# Tuning a nanobody against a SnoaL-like protein

The starting design is a nanobody (VHH) of 121 residues, and it has no settled way of sitting on its target, a SnoaL-like domain-containing protein from Euzebya. All structures and effects on binding described here come from computer prediction, not from experiments.

Target sequence: MTDLAAIREVEQVFVTYFDRVDAKDPEGAAAVFAEDARIDIMTGRVVEGRDAYARTLAAVLGQYGRTSHHVSNFQVTVDGDRAELMAYVDAVHRMKSDGRIWQLWARIVDVLERRDGEWTVVEHTLHGVDSEPPWDAIPDDWYPGHPDRPFADTAS

Starting binder sequence: EVQLVESGGGTVQPGGSLRLSCEVSGTNVSIIFYGWDRQAPGKQRELVATIFNNGNTYYADSVKGRFAISRDKDKNTVYLEMNNLKPEDTAVYYCDVLSQNKETRRFKVSWGQGTQVTVSS

Structure prediction before any mutation:
Amino acid sequence: MTDLAAIREVEQVFVTYFDRVDAKDPEGAAAVFAEDARIDIMTGRVVEGRDAYARTLAAVLGQYGRTSHHVSNFQVTVDGDRAELMAYVDAVHRMKSDGRIWQLWARIVDVLERRDGEWTVVEHTLHGVDSEPPWDAIPDDWYPGHPDRPFADTAS
Amino acid sequence: EVQLVESGGGTVQPGGSLRLSCEVSGTNVSIIFYGWDRQAPGKQRELVATIFNNGNTYYADSVKGRFAISRDKDKNTVYLEMNNLKPEDTAVYYCDVLSQNKETRRFKVSWGQGTQVTVSS
């Protein structure tokens, strides 16, 4: 009953998404989301909808030089035209402002729907695990989702 | 809610300069960044410039070195100084902000109604 092809298609959505992020293509990256997607960019800081997210991503990526996002450890459940995904993300950013490296370890928890034969993300939640430099040393404007408190007690 | 009022558009010859202004007002929000987008006829809207609260700026490659974004913290006003304008800069320019509602913590991008910039040869 497991649809391995659908699982692979769902995983490919995120491979494509992060490739477009690293290519500095915020519109192309945002295109994996539904128009009305709920996008929690960390700790309950939700951006509503694809267009708002594309603009937010464009601004955020503008602060970075090169980036490298690796997604792995996929856990995918598919039920018809609905899928649920958890994965790990390692994200490395070179900051334009001062040349420092910022690394974020995170998990993503997503819900997708297949619409017109294509998988589209309808809910996306980013859960921070750790960062280097530590969160207390991360300027607030490096990332809009920066929590007021470090990762403690955040559960999805 | 956030309200944005743009001004300063107009028609100039190539090589000319314009300064756009945008007054931003709103209650119960924190502004995360201010920016300018533009949309030329038949093209997609594109990011032009962003300024964050700490003064860090970002520019599209097509305008870097010619445009300067700035803000007046006391007046909640963002500016775009456009120098050495080219015909390809012709577009409707939109002020935008990313704001966070202080009660719900939700983020929202708001755009103004736009101001026309025309660079005619």

Residues are numbered sequentially along each chain, not by an antibody scheme. Substitutions are always in the binder, and each round is built on and compared with the running best, initially the starting design.

## Round 1: F107R

Binder F107, in CDR3, has no dependable contacts, and its aromatic ring gives way to a positively charged arginine. Predicted binding after F107R is weaker. The variant is also unsettled, so no contact explains the loss, and F107 stays.

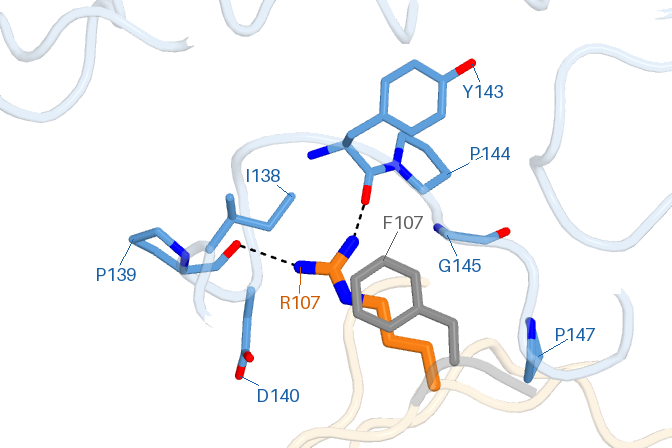
F107R near target Y143, P144 and G145, with the old binder laid onto the new pose, the old side chain gray, the new one orange and target residues blue. Only one of the repeated predictions is pictured each time, with dashes for its possible hydrogen bonds; a bond that most other predictions lack is treated as absent in the text.

## Round 2: T50L and F52L

Binder T50 and F52, both in CDR2 and without known partners, become leucines, removing a hydroxyl and a ring. In this variant, predicted recognition of the target is poorer than in the running best. Its placement remains uncertain, and the two effects cannot be separated. Both substitutions are dropped.

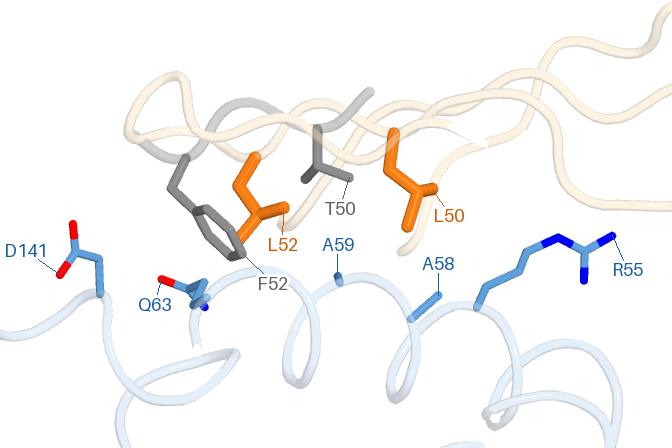
T50L and F52L with target R55, A58, A59, Q63 and D141.

## Round 3: I32L

Binder I32, in CDR1, has no established contact, and leucine only moves the branch in its side chain. The I32L variant is expected to recognize the target less well. No reliable pose emerges to show why, and I32 is retained.

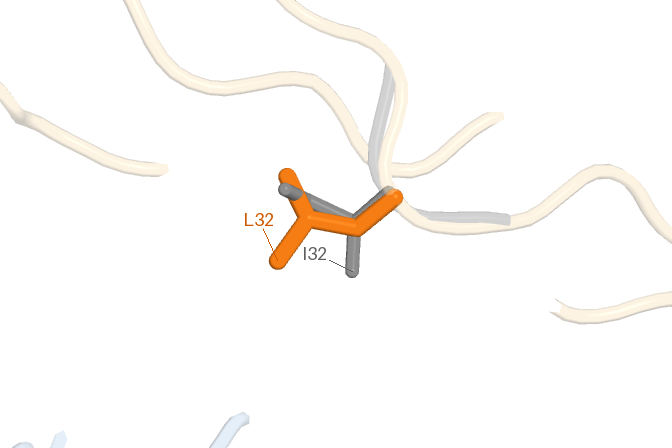
I32L, with the old binder laid onto the new pose and no target residue close enough to draw.

## Round 4: F52M

Binder F52, still without a defined partner, changes alone to flexible methionine. Modelled binding after F52M is weaker, and the complex stays unsettled. Both variants lacking this ring fare worse, which may reflect a preference for an aromatic residue. F52 stays.

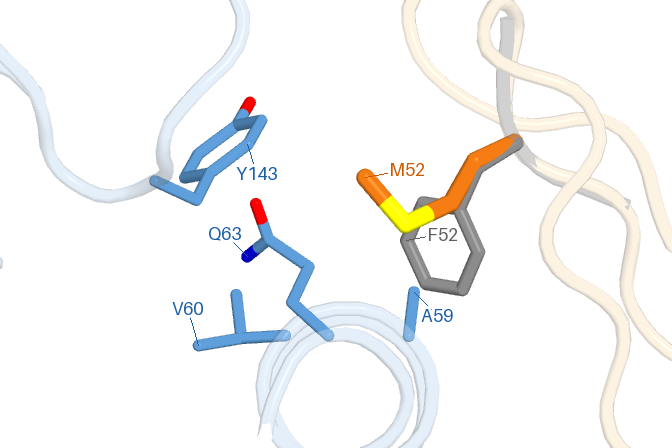
F52M near target A59, V60, Q63 and Y143, with the old binder laid onto the new pose.

## Round 5: L98Y

Binder L98, in CDR3, has no contacts we can trust and becomes a bulkier tyrosine. In the L98Y variant, computed recognition falls below that of the running best. Without a dependable pose the cause is unknown, and leucine remains.

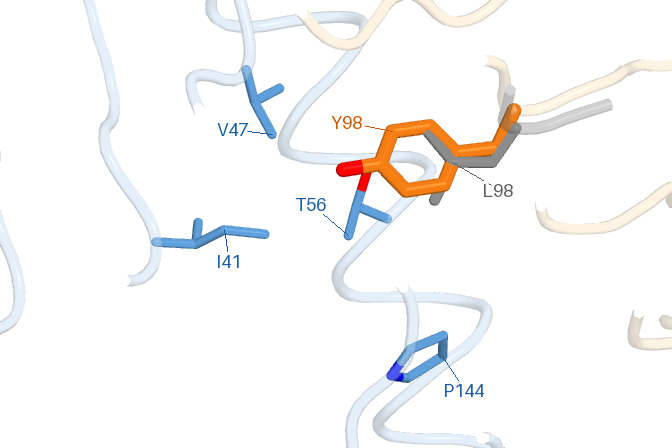
L98Y with target I41, V47, T56 and P144.

## Round 6: N56H

Binder N56, in CDR2, likewise has no assigned partner, and histidine replaces its amide with a ring. Predicted recognition is poorer with N56H. The placement is again too uncertain to offer a reason, and the substitution is discarded.

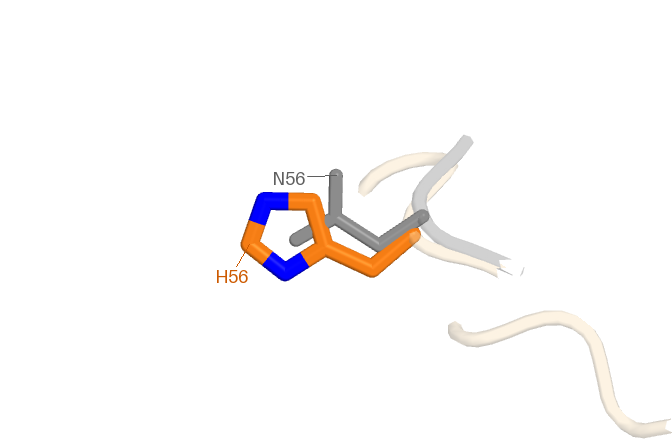
N56H, with the old binder laid onto the new pose and no target residue within drawing range.

## Round 7: T50Y and V109H

Binder T50 in CDR2 and V109 in CDR3, neither with known contacts, both receive larger, ring-bearing side chains. Binding after these substitutions is predicted to be weaker. The binder still fails to settle, and neither change can be singled out. Neither is kept.

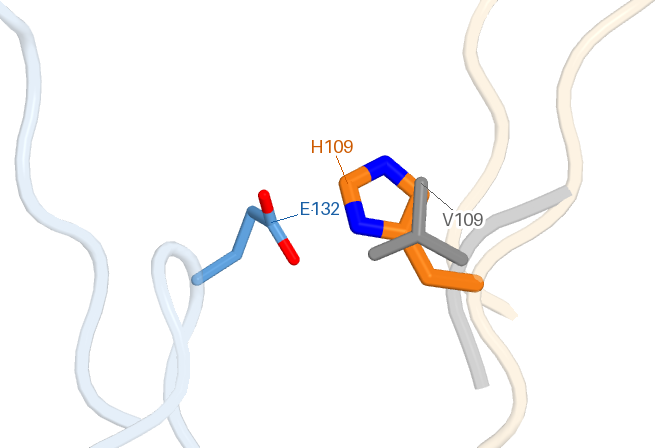
V109H near target E132, with the old binder laid onto the new pose.

## Round 8: K108T

Binder K108, in CDR3, has no established partner and becomes a short, neutral threonine. In the K108T variant, predicted recognition improves over the running best.

The pose is now definite enough to read, yet T108 makes no consistent contact with the target, so its contacts do not explain the gain. Threonine suits extended backbones and might help shape the loop. K108T is carried forward.

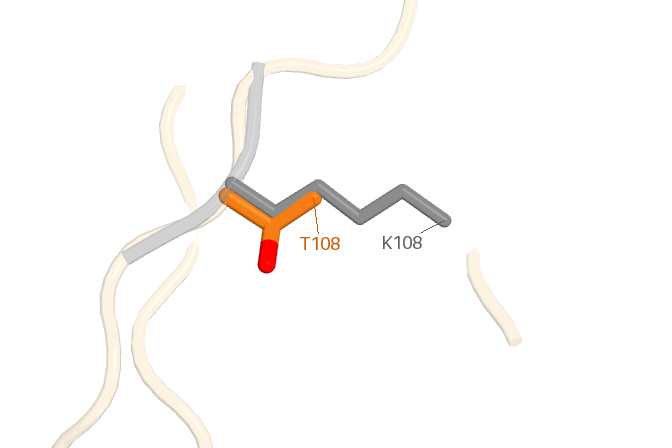
K108T, with no target residue near enough to draw.

## Round 9: T50V and R105K

Binder T50 only grazes target R55 and A59. Binder R105, in CDR3, hydrogen-bonds to the backbone of target T43 while lying near the like-charged target R45. They become valine and lysine, respectively. This variant is expected to recognize the target less well.

The settled pose disappears. Losing threonine's hydroxyl or arginine's hydrogen-bonding geometry could be responsible, but the pair does not tell us which. Both are rejected.

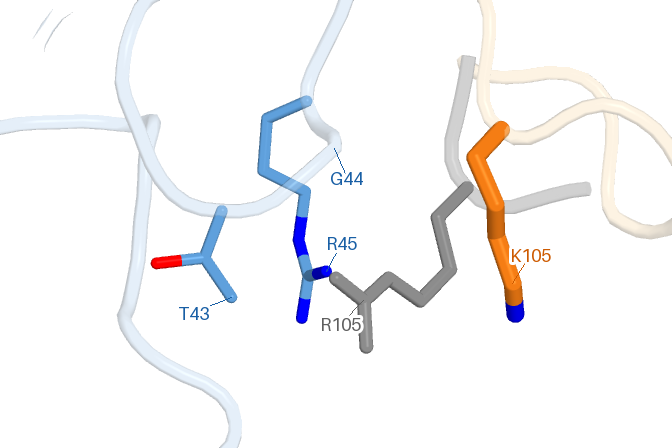
R105K with target T43, G44 and R45.

## Round 10: Q100E

Binder Q100, in CDR3, brushes target R45, and glutamate offers nearly the same shape with a negative charge. Predicted binding after Q100E is stronger.

E100 forms a salt bridge with target R45. Elsewhere, binder Y58 gains contact with target Q63 and a hydrogen bond to target D141. The likely lesson is that a neutral residue already within reach of an arginine can profit from the opposite charge. Q100E joins the running best.

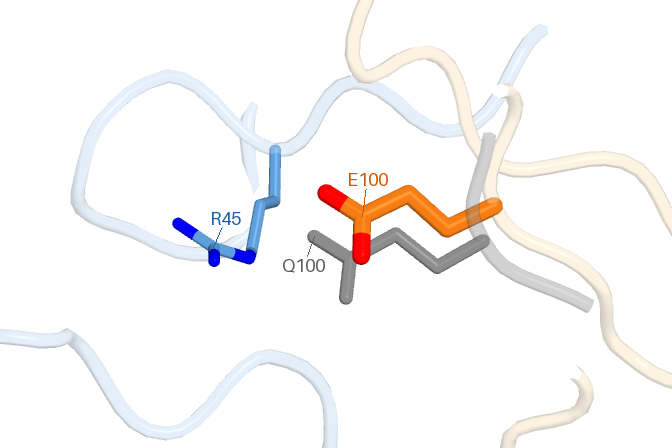
Q100E with target R45.

## Round 11: D96E

Binder D96, in CDR3, rests against target R55 and forms a salt bridge with it. Glutamate keeps the charge and adds one methylene. In the D96E variant, modelled recognition is far poorer than in the running best.

The binder no longer finds a reliable placement. This suggests that the pairing with target R55 depends on side-chain length as well as charge. D96 stays.

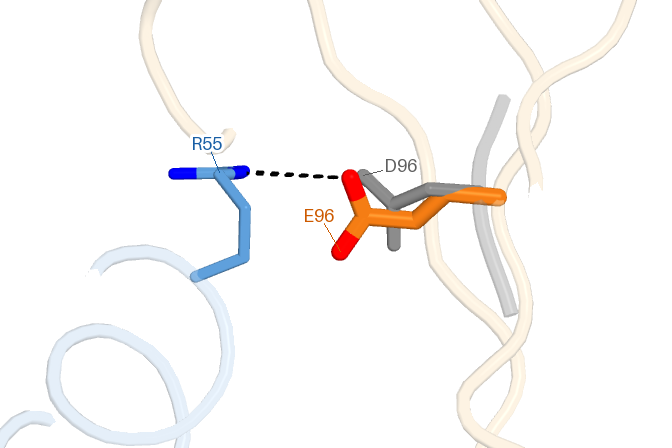
D96E with target R55.

## Round 12: F33V and F107L

Binder F33, in CDR1, lies against target R55, T56 and A59 on a helix. Binder F107 touches target I41, R45, V47, P144 and G145, and its backbone hydrogen-bonds to that of target V46. Both rings become smaller aliphatic groups, valine and leucine. Predicted recognition is better with this pair.

The pose shifts. V33 touches only target R55, while L107 meets target R45, V47 and F151 and makes backbone hydrogen bonds with both V46 and E48, as neighboring strands do. Binder L47 gains a backbone hydrogen bond to target E27 and leaves target A58, while binder Y58 settles against target P26 and A58. Binder F52 and N54 lose their contacts with target D141.

Smaller side chains may let the binder seat better along the target strand, though neither substitution can be credited alone. Both are kept.

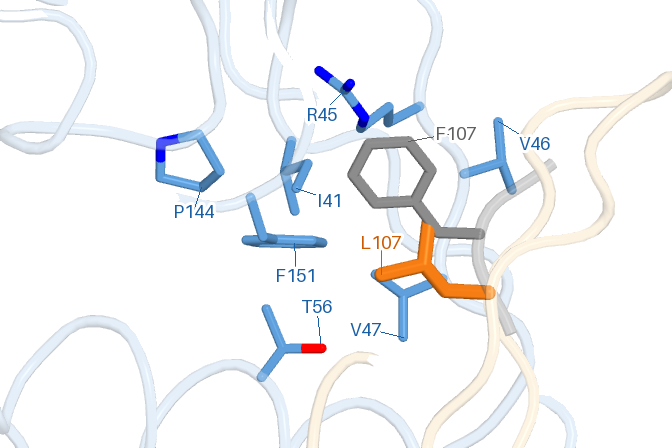
F107L with target I41, R45, V46, V47, T56, P144 and F151.

## Round 13: D96E

In the shifted pose, binder D96 still forms a salt bridge with target R55, and glutamate is tried in this new setting. Computed binding after D96E is weaker.

This time the pose holds, and E96 keeps the bridge and leans on target R55. However, binder V109 loses its contact with that arginine. The longer acid probably disturbs the arrangement around it, and both tests point to aspartate as the better length. D96 is retained.

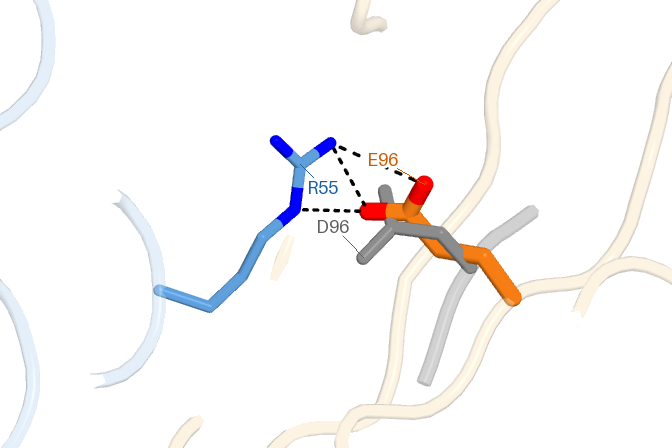
D96E beside target R55.

## Round 14: V33D

Binder V33 sits against target R55, and aspartate puts a negative charge in its place. In the V33D variant, predicted recognition is much poorer than in the running best.

D33 makes only glancing contact with target R55 and forms no salt bridge. Binder L47 gains contact with the arginine, but binder V109 loses it, and binder L98 leaves target T56. The site probably needs nonpolar contact, and an unpaired acid is costly to shield from water. Being near an arginine does not guarantee a bridge. V33 stays.

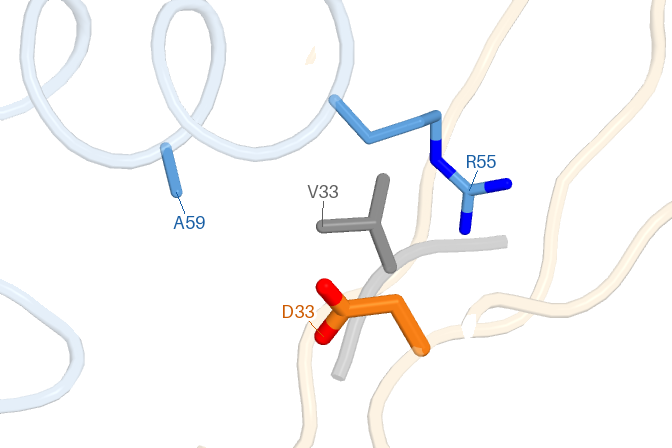
V33D with target R55 and A59.

## Round 15: L107K

Binder L107 nestles against target R45, V47 and F151, with backbone hydrogen bonds to target V46 and E48. Lysine introduces a positive charge here. The L107K variant is expected to recognize the target far less well.

The defined pose is lost. A cation probably suits neither the hydrophobic neighbors nor the nearby target R45, a reading consistent with F107R in round 1. L107 remains.

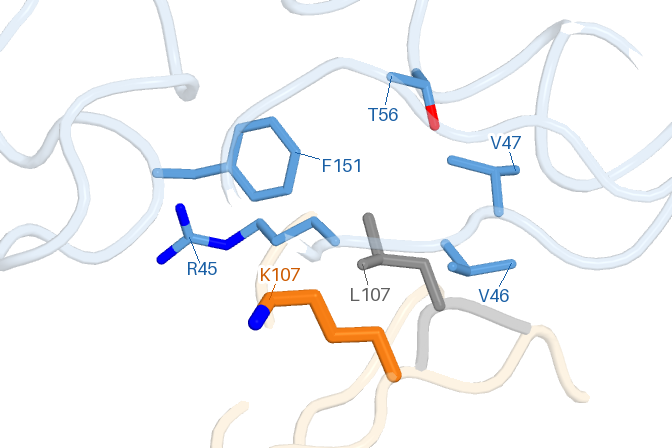
L107K near target R45, V46, V47, T56 and F151, with the variant laid onto the earlier design's pose.

## Round 16: V109I

Binder V109 contacts target D51, A52 and R55 along the helix, and isoleucine extends it by one carbon. Predicted binding after V109I is stronger.

I109 keeps target D51 and A52 but gives up R55, which binder L98 also leaves. Target R55 instead gains contact with binder L47 and a hydrogen bond to the backbone of binder A49, while binder V33 reaches target A59. The benefit seems to come from a small resettling around the helix, since I109 itself gains no partner. V109I is carried forward.

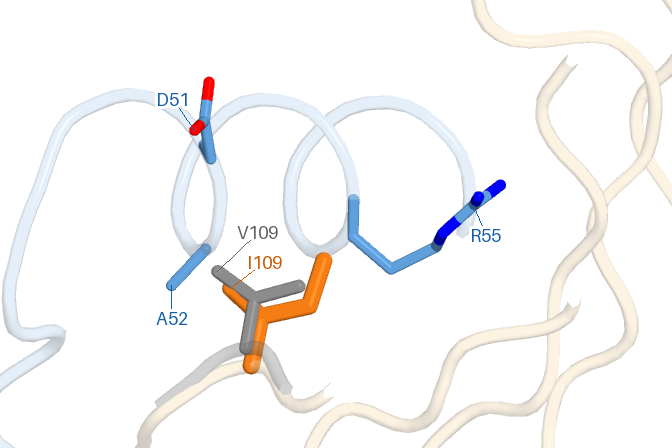
V109I with target D51, A52 and R55.

## Round 17: T50S

Binder T50 now hydrogen-bonds to target R55 and fits against target R55, A58 and A59. Serine keeps the hydroxyl and removes the methyl. In the T50S variant, modelled recognition is far poorer than in the running best.

S50 preserves the hydrogen bond but loses the close packing. Binder Y58 also loses its hydrogen bond to the backbone of target K24, while binder R105 gains contact with target R45. Threonine likely succeeds by combining a hydroxyl with a compact nonpolar surface, which the leucine, tyrosine and valine tried in earlier pairs also fail to match. T50 stays.

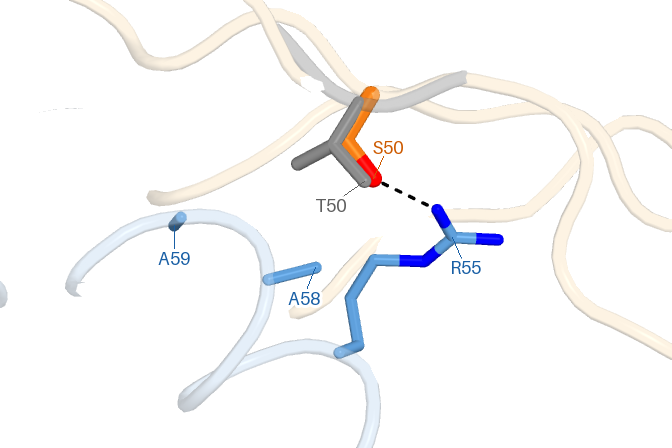
T50S with target R55, A58 and A59.

## The best design

The best design comes from round 16 and carries F33V, Q100E, F107L, K108T and V109I. It is predicted to bind far better than the start, with a well-defined interface.

Final binder sequence: EVQLVESGGGTVQPGGSLRLSCEVSGTNVSIIVYGWDRQAPGKQRELVATIFNNGNTYYADSVKGRFAISRDKDKNTVYLEMNNLKPEDTAVYYCDVLSENKETRRLTISWGQGTQVTVSS

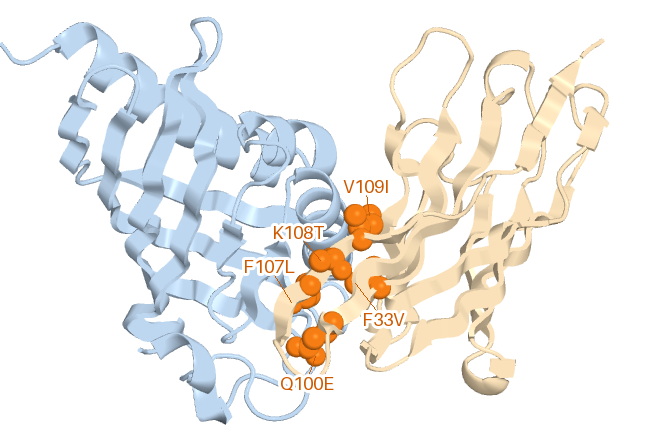
The whole final complex, with the target pale blue, the binder pale orange and side chains that differ from the start as orange spheres.

## What this target wants from a binder

The predictions favor a binder organized around target R55. Binder D96 and framework D37 form salt bridges with it, T50 and the A49 backbone supply hydrogen bonds, and V33 and L47 provide nonpolar contact. Aspartate is preferred at binder position 96, threonine at 50 and a small hydrophobic residue at 33. On the same helix, binder I109 and L98 cover target A52.

Along the target strand from R45 to E48, the predictions favor a hydrophobic residue at binder position 107, whose backbone pairs with target V46 and E48, and an acid at 100 facing target R45. Threonine is preferred to lysine at binder position 108, which ends up against target E48 alongside a salt bridge from binder R106. In CDR2, F52, N54 and N56 meet target Q63 and Y58 lies against target P26 and A58, although N54 and Y58 are never varied.

The models argue against a positive charge at binder position 107, an acid at 33, a longer acid at 96 and the loss of the methyl at 50. They favor charges that reach a partner at the right distance, with close nonpolar contact around them.